# Fitting a nanobody to a surface of rings and acids

How does a binder cover a greasy patch when charged groups lie right beside it? Nonpolar side chains favor burial, whereas carboxylates give up their water reluctantly and need polar partners in return. A site on a polymerase beta nucleotidyltransferase domain-containing protein posed this problem for a 118-residue nanobody. All structures and binding changes described here came from computation, and none was measured in an experiment.

Target sequence: MDKRKISLIKDTVSGVLDRSKVELNRIVLFGSYAKNEQKEDSDIDLIIVSKNFRNDTYFKRIDKVLNLNSTLVKTLKKPFDVLLYSDIEWNDSATMMIREAKKNGKTLYCN

Starting nanobody: QVQLVESGGGLVQAGGSLRLSCAASGFTSNNYVMAWFRRAPGKEREFVAAIHWSKSNTFYTDSVKGRFTISRDHAKNTVSLQMNSLRPEDTAVYYCATHSLLEIKTYWGQGTRVTVSA

Predicted structure:
């Protein structure tokens, strides 16, 4: 994935989260794009980490970051799969997807 | 039109198991999350589990982790909730739900009743 696409992803995520008053703590690219195994129709797989997700159900997290997925798709003209985790879940490696992303993923942003 | 139909509810003894199923139709993309919610008598609906349709990654509320397993079958367009080690506090109407990741819209099924007796 080239530097221009990475910059667009970072700016788009930062902009949506800032408008939603959700702190952006980490962006992690995972899946086929992180492993350079993507095909033309592959989803860009992202994990977004925020302290503001700590006490939320997954559906509540989606509500907090309104239009994040659709804005990414519109901006980059690619399909996205976006996963939303708290910093506690990320730090504790709470799911198999987080563990896979720590093993084979690429950190695009960390504060 | 998205339509969701739950099945598999019933009466079960504590410690027992049930498998809920949700048949889904009317989707136009794979960019959505399937979920189970439940509503106990006198309470608001609460999140139980979710699965991302395309990536199959799963999410669970803390009280069901290790006991419930959400899964999906692309060929049948179904989502299932395997509920093991059931407790009386799991007694609720269970709802299948879906949320489109491209628009903020949630669709709900009619619900299936689960009663767990002591």
């Amino acid at each position: 994935m080239d530097k221009r696409k990475i910059s667009l992803i970072k700016d788009t995520v930062s902009g949506v989260l800032d408008r939603s008053k959700v702190e952006l703590n980490r962006i992690v690219l995972f899946g086929s794009y992180a492993k350079n195994e993507q095909k033309e129709d592959s989803d860009i797989d992202l994990i977004i980490v925020s302290k503001n997700f700590r006490n939320d159900t997954y559906f509540k997290r989606i509500d907090k970051v309104l239009n994040l997925n659709s804005t990414l798709v519109k901006t980059l003209k690619k399909p996205f799969d976006v996963l939303l985790y708290s910093d506690i879940e990320w730090n504790d490696s709470a799911t198999m997807m987080i563990r896979e992303a720590k093993k084979n993923g690429k950190t695009l942003y960390c504060n | 039109q998205v339509q969701l139909v739950e099945s598999g509810g019933g009466l079960v003894q504590a410690g027992g198991s049930l498998r809920l199923s949700c048949a889904a139709s009317g989707f136009t993309s794979n960019n959505y999350v399937m979920a189970w919610f439940r509503r106990a008598p006198g309470k608001e609906r609460e999140f139980v589990a979710a699965i991302h349709w395309s990536k199959s990654n799963t999410f669970y509320t803390d009280s069901v982790k290790g006991r419930f397993t959400i899964s999906r079958d692309h060929a049948k367009n179904t989502v299932s909730l395997q509920m093991n080690s059931l407790r009386p506090e799991d007694t609720a109407v269970y709802y299948c739900a879906t949320h489109s990741l491209l628009e903020i819209k949630t669709y709900w099924g009619q619900g299936t009743r689960v009663t767990v007796s002591a």

Residues are numbered sequentially along each chain, without an antibody numbering scheme. The target's helices presented Y58, F59, I62 and L66, while its strands carried the acids D45 and D81 along with L83 and Y85. The nanobody met them with its three binding loops (CDR1, CDR2 and CDR3) and part of its framework. Each trial edited the parent sequence, meaning the best design up to that point.

## Trial 1: T106D

T106, in the binder's CDR3, only grazed target F59. With aspartate in its place, the nanobody was predicted to bind more weakly, and the edit was dropped. The variant had no reliable modelled position on the target, though a charge at the edge of an aromatic patch may have been costly.

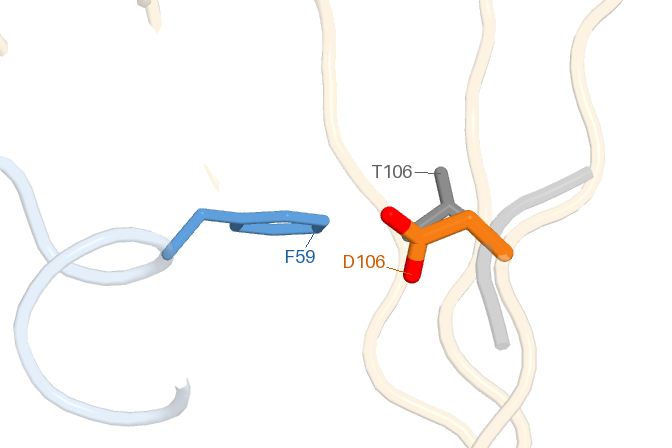
T106D overlaid on the parent's pose near target F59, with the old side chain gray, the new one orange and target residues blue. Dashes in these pictures mark polar contacts in a single prediction; some don't hold up in repeat predictions, and the text doesn't count them.

## Trial 2: I104K

This edit put lysine in place of a CDR3 isoleucine that rested against target L66. It was computed to be unfavorable, so I104 stayed. The new contacts were uncertain, but a flexible, charged side chain was probably a poor partner for leucine.

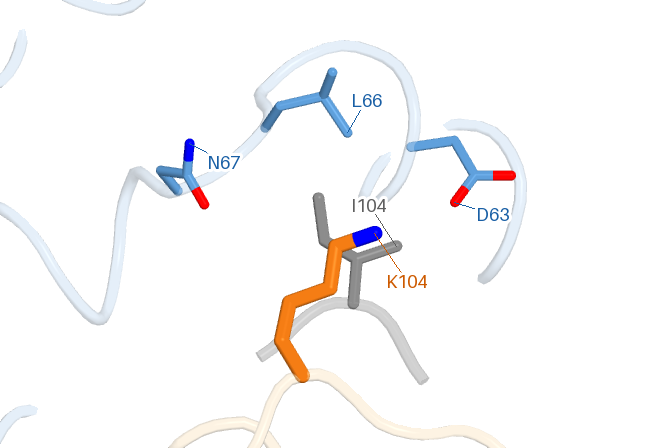
I104K overlaid on the parent's pose, with target D63, L66 and N67.

## Trial 3: H99R

CDR3 residue H99 lay against target F59 and I62. Exchanging it for arginine left predicted binding about the same, and the parent sequence kept histidine.

R99 held both contacts and formed a salt bridge with target D63. Elsewhere, binder L102 reached target N69, while binder N57 lost contact with target L83. These changes may have offset one another, and an exposed salt bridge often adds little because water already serves both charges well.

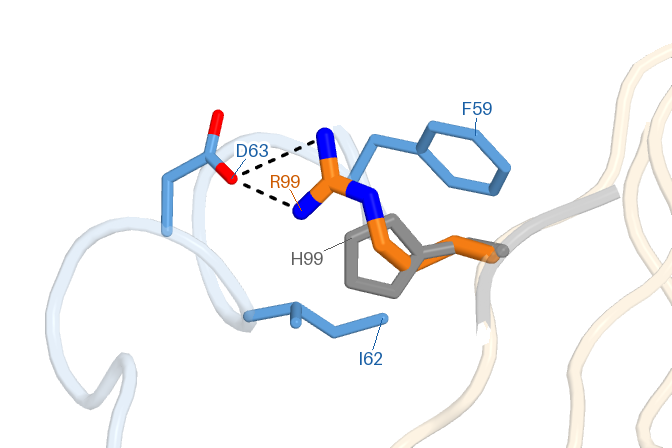
H99R with target F59, I62 and D63.

## Trial 4: A35D

The methyl group of CDR1 residue A35 touched target F59. Aspartate here was computed to be unfavorable and was not kept. No dependable structure emerged, but pressing a carboxylate against a phenyl ring would likely strip away its water without supplying a hydrogen bond partner.

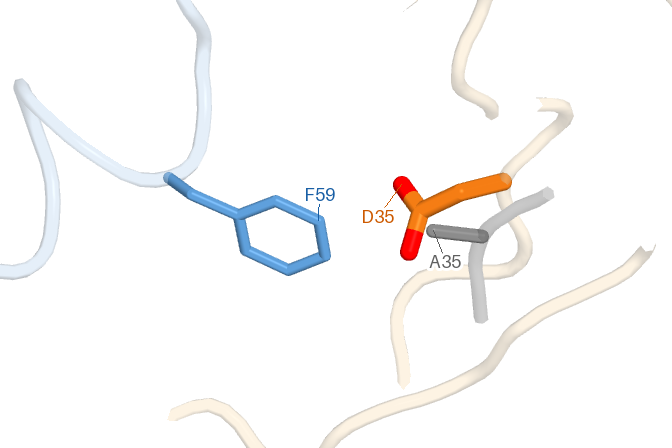
A35D with target F59.

## Trial 5: S54K

In CDR2, S54 made a hydrogen bond to target D81. The lysine variant was predicted to bind more weakly, so serine remained. Its placement was unresolved. Although lysine complements an acid in charge, it may have been too long for a spot where a short hydroxyl already reached its partner.

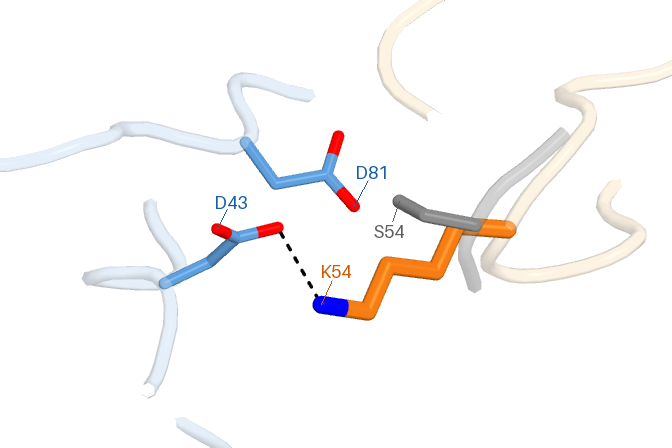
S54K with target D43 and D81.

## Trial 6: H99E

Glutamate replaced the CDR3 histidine that contacted target F59 and I62. The edit was computed to be unfavorable and was discarded. Its contacts could not be assigned, but the contrast with arginine suggested that the sign of the charge mattered: target D63, which had paired with R99, could repel E99.

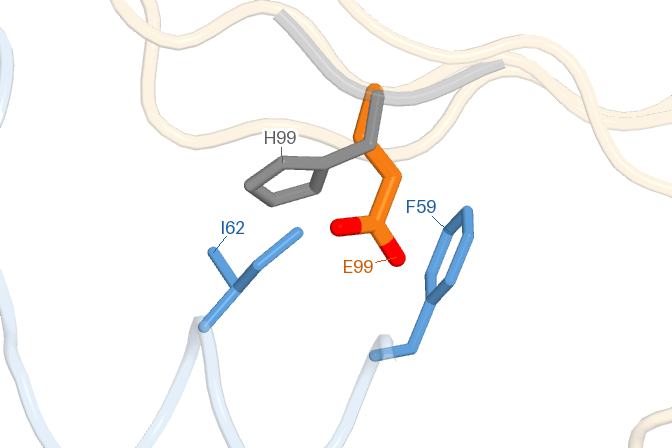
H99E overlaid on the parent's pose, with target F59 and I62.

## Trial 7: N57L

N57 in CDR2 sat against two nonpolar target residues, L83 and M97. With leucine there, the nanobody was predicted to bind more weakly, and asparagine was retained.

The variant gave no trustworthy pose, and the old contacts did not explain the loss. Asparagine's flat, polar amide may have supported the loop's shape in a way leucine could not.

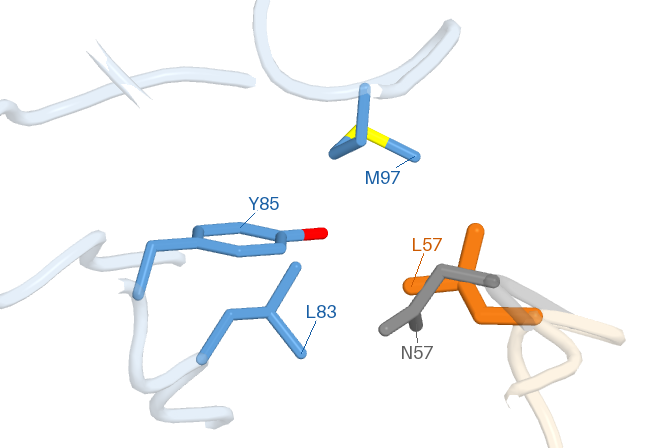
N57L with target L83, Y85 and M97.

## Trial 8: K55R

CDR2 residue K55 formed a salt bridge with target D45 and also touched target D81. An arginine substitution was computed to be roughly neutral, leaving the parent sequence unchanged. Keeping a positive charge near these acids may have been enough, although the model was too uncertain to show whether the bridge survived.

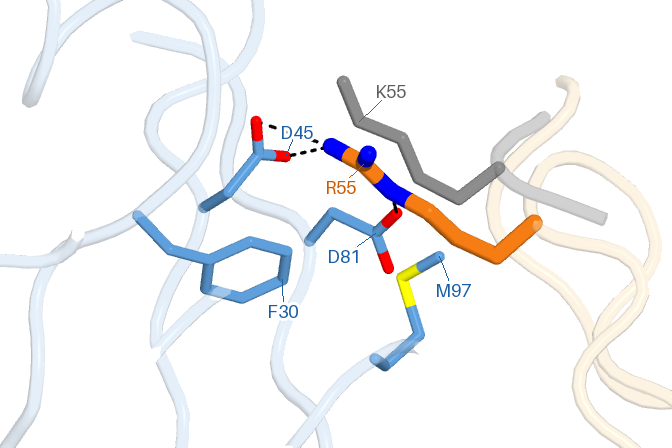
K55R with target F30, D45, D81 and M97.

## Trial 9: S54T

Threonine added a methyl group to the CDR2 serine that hydrogen-bonded to target D81. Predicted binding was essentially unchanged, and S54 stayed. T54 made the same hydrogen bond. Taken with the lysine result, this suggested that the position suited a short side chain bearing a hydroxyl.

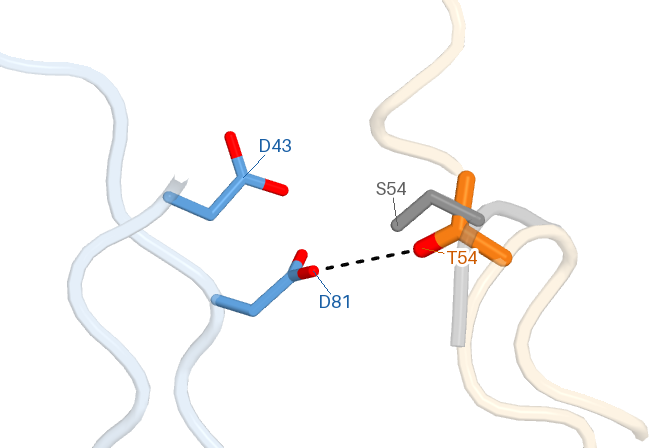
S54T with target D43 and D81.

## Trial 10: S100D

S100 in CDR3 had no consistent contact with the target. The aspartate variant was predicted to bind more tightly and became the parent sequence.

D100 made no lasting contact either, but binder H52, in CDR2, now leaned against target Y58. The benefit may have been indirect, perhaps through a change in CDR3 shape that adjusted how the nanobody sat.

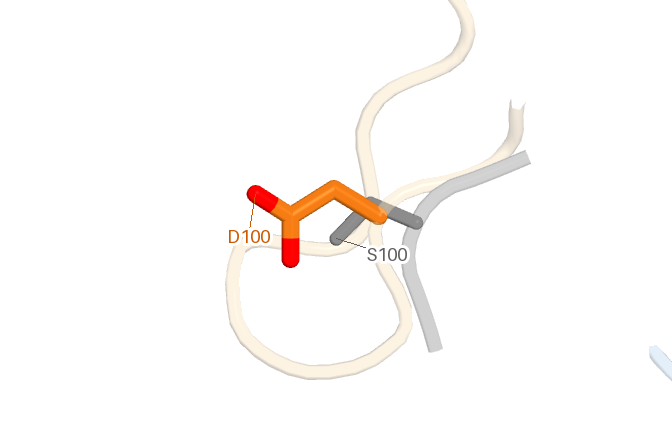
S100D, with no target residue close enough to be drawn.

## Trial 11: I104K

Lysine was tried at this CDR3 position in the parent sequence carrying D100, where I104 touched target N67. The edit was computed to be strongly unfavorable and was set aside. Again the variant could not be placed reliably. Losses in both backgrounds suggested that this stretch of target helix preferred a compact, nonpolar neighbor.

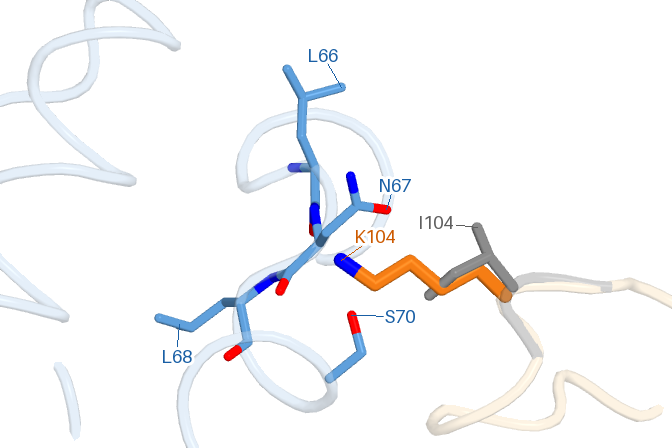
I104K overlaid on the parent's pose, with target L66, N67, L68 and S70.

## Trial 12: F59I

The binder had its own F59, in CDR2, nestled against target Y58 and Y85. When it became isoleucine, the nanobody was predicted to bind much more weakly, so phenylalanine stayed. No clear binding arrangement emerged. Isoleucine is also hydrophobic, so the likely loss was the ring's reach and broad surface against the two tyrosines.

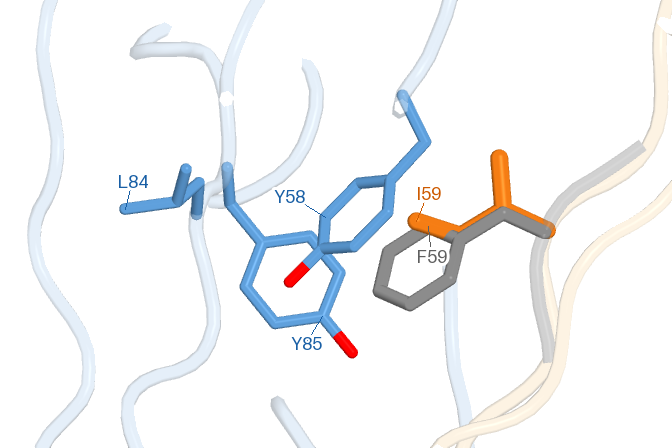
Binder F59I overlaid on the parent's pose, with target Y58, L84 and Y85.

## Trial 13: S56G

This edit removed the side chain of S56, a CDR2 residue with no persistent target partner. It was computed to be favorable, and G56 joined D100 in the parent sequence.

Glycine gained no contact that would explain the result. It can adopt backbone angles that other residues find difficult, so it may have relaxed the loop between binder K55 and N57.

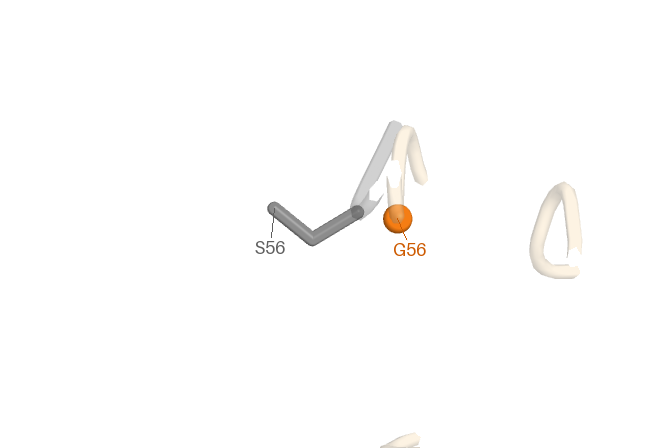
S56G, with no target residue near enough to show.

## Trial 14: H99A

Alanine took the place of CDR3 residue H99, whose ring still met target F59 and I62. This variant was predicted to bind far more weakly and was not carried forward.

A99 still touched target F59 but no longer reached I62, and added contact between binder K55 and target D45 did not compensate. Across the three substitutions, position 99 appeared to need bulk without a negative charge.

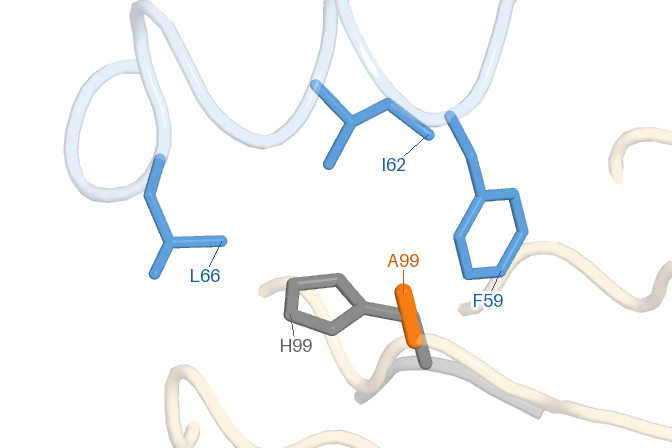
H99A with target F59, I62 and L66.

## Trial 15: L102Y

In this parent sequence, CDR3 residue L102 lay along target S70 and V73. Changing it to tyrosine was computed to be highly unfavorable, and leucine remained. The new geometry was uncertain, but a longer, rigid ring with a polar tip may have fitted poorly against the helix.

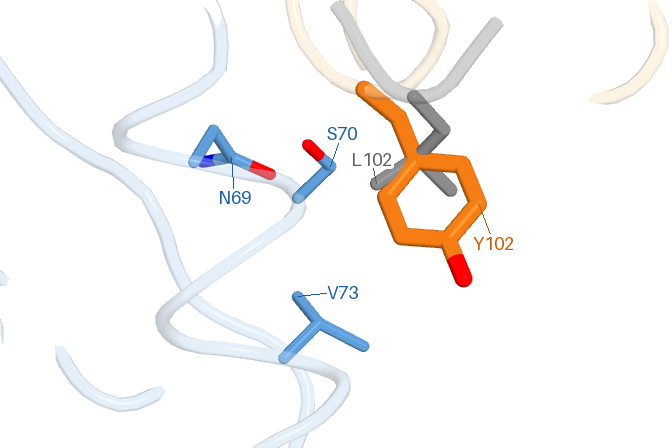
L102Y with target N69, S70 and V73.

## Trial 16: N31S

N31 in CDR1 made only glancing contact with target N69 and F80. With serine there, the nanobody was predicted to bind more tightly, and the edit entered the parent sequence.

S31 brushed the same two residues, so the contacts left the gain unexplained. A smaller polar side chain may have been easier to accommodate at the rim of the interface.

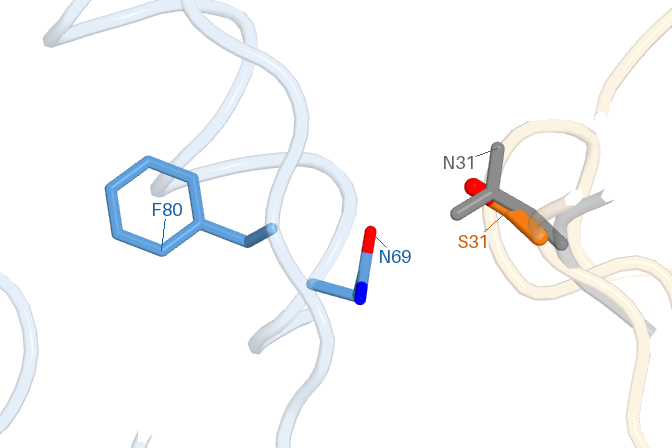
N31S with target N69 and F80.

## Trial 17: F59V

Valine replaced the binder's CDR2 phenylalanine, which still contacted target Y58 and Y85. The edit was computed to be strongly unfavorable and was dropped. Like the isoleucine variant, it lacked a credible pose. Both results suggested that a short, branched hydrocarbon could not stand in for the aromatic ring.

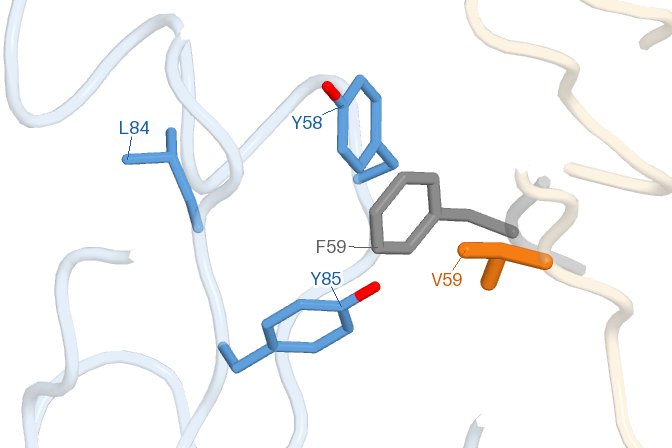
Binder F59V with target Y58, L84 and Y85.

## What this target wants from a binder

The best design combined N31S, S56G and S100D. It had a confidently modelled interface and was predicted to bind far more tightly than the starting nanobody.

Final sequence: QVQLVESGGGLVQAGGSLRLSCAASGFTSNSYVMAWFRRAPGKEREFVAAIHWSKGNTFYTDSVKGRFTISRDHAKNTVSLQMNSLRPEDTAVYYCATHDLLEIKTYWGQGTRVTVSA

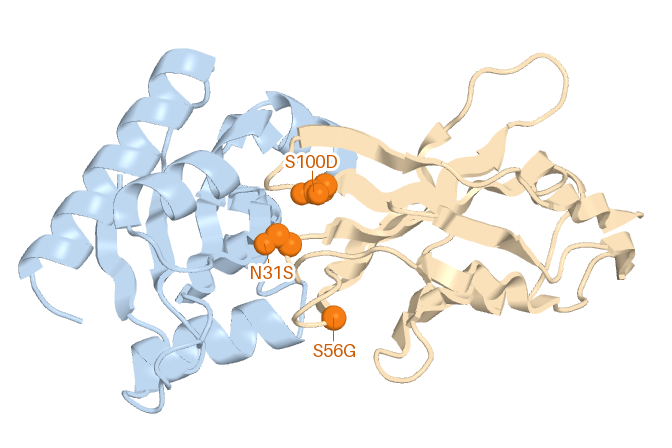
The whole final complex, with the target pale blue, the binder pale orange and the side chains that differ from the start as orange spheres.

The predictions favored a largely nonpolar cover for the target's helices. Binder V33, A35, F37, F47, A50 and H99 surrounded target F59. Of these, only positions 35 and 99 were varied: alanine was preferred to aspartate at 35, and histidine or arginine suited 99. Binder L101, L102 and I104 extended the cover to target L66, N67, N69 and V73, with aliphatic side chains favored at 102 and 104. Target Y58 and Y85 were best served by an aromatic ring at binder position 59.

At the acidic strands, the predictions favored well-placed polar partners. Binder H52 hydrogen-bonded to target Y58 and D81, serine or threonine at binder position 54 also engaged D81, and binder K55 paired with target D45, with arginine apparently tolerated. Beside target L83 and M97, binder N57 was preferred to leucine.

The edits to avoid, by these predictions, were acids at binder positions 35, 99 and 106, lysine at 54 or 104, smaller side chains at 59 or 99, and tyrosine at 102. The favored course was to preserve the main contacts and adjust loop positions that touched the target lightly, if at all: serine at 31, glycine at 56 and aspartate at 100.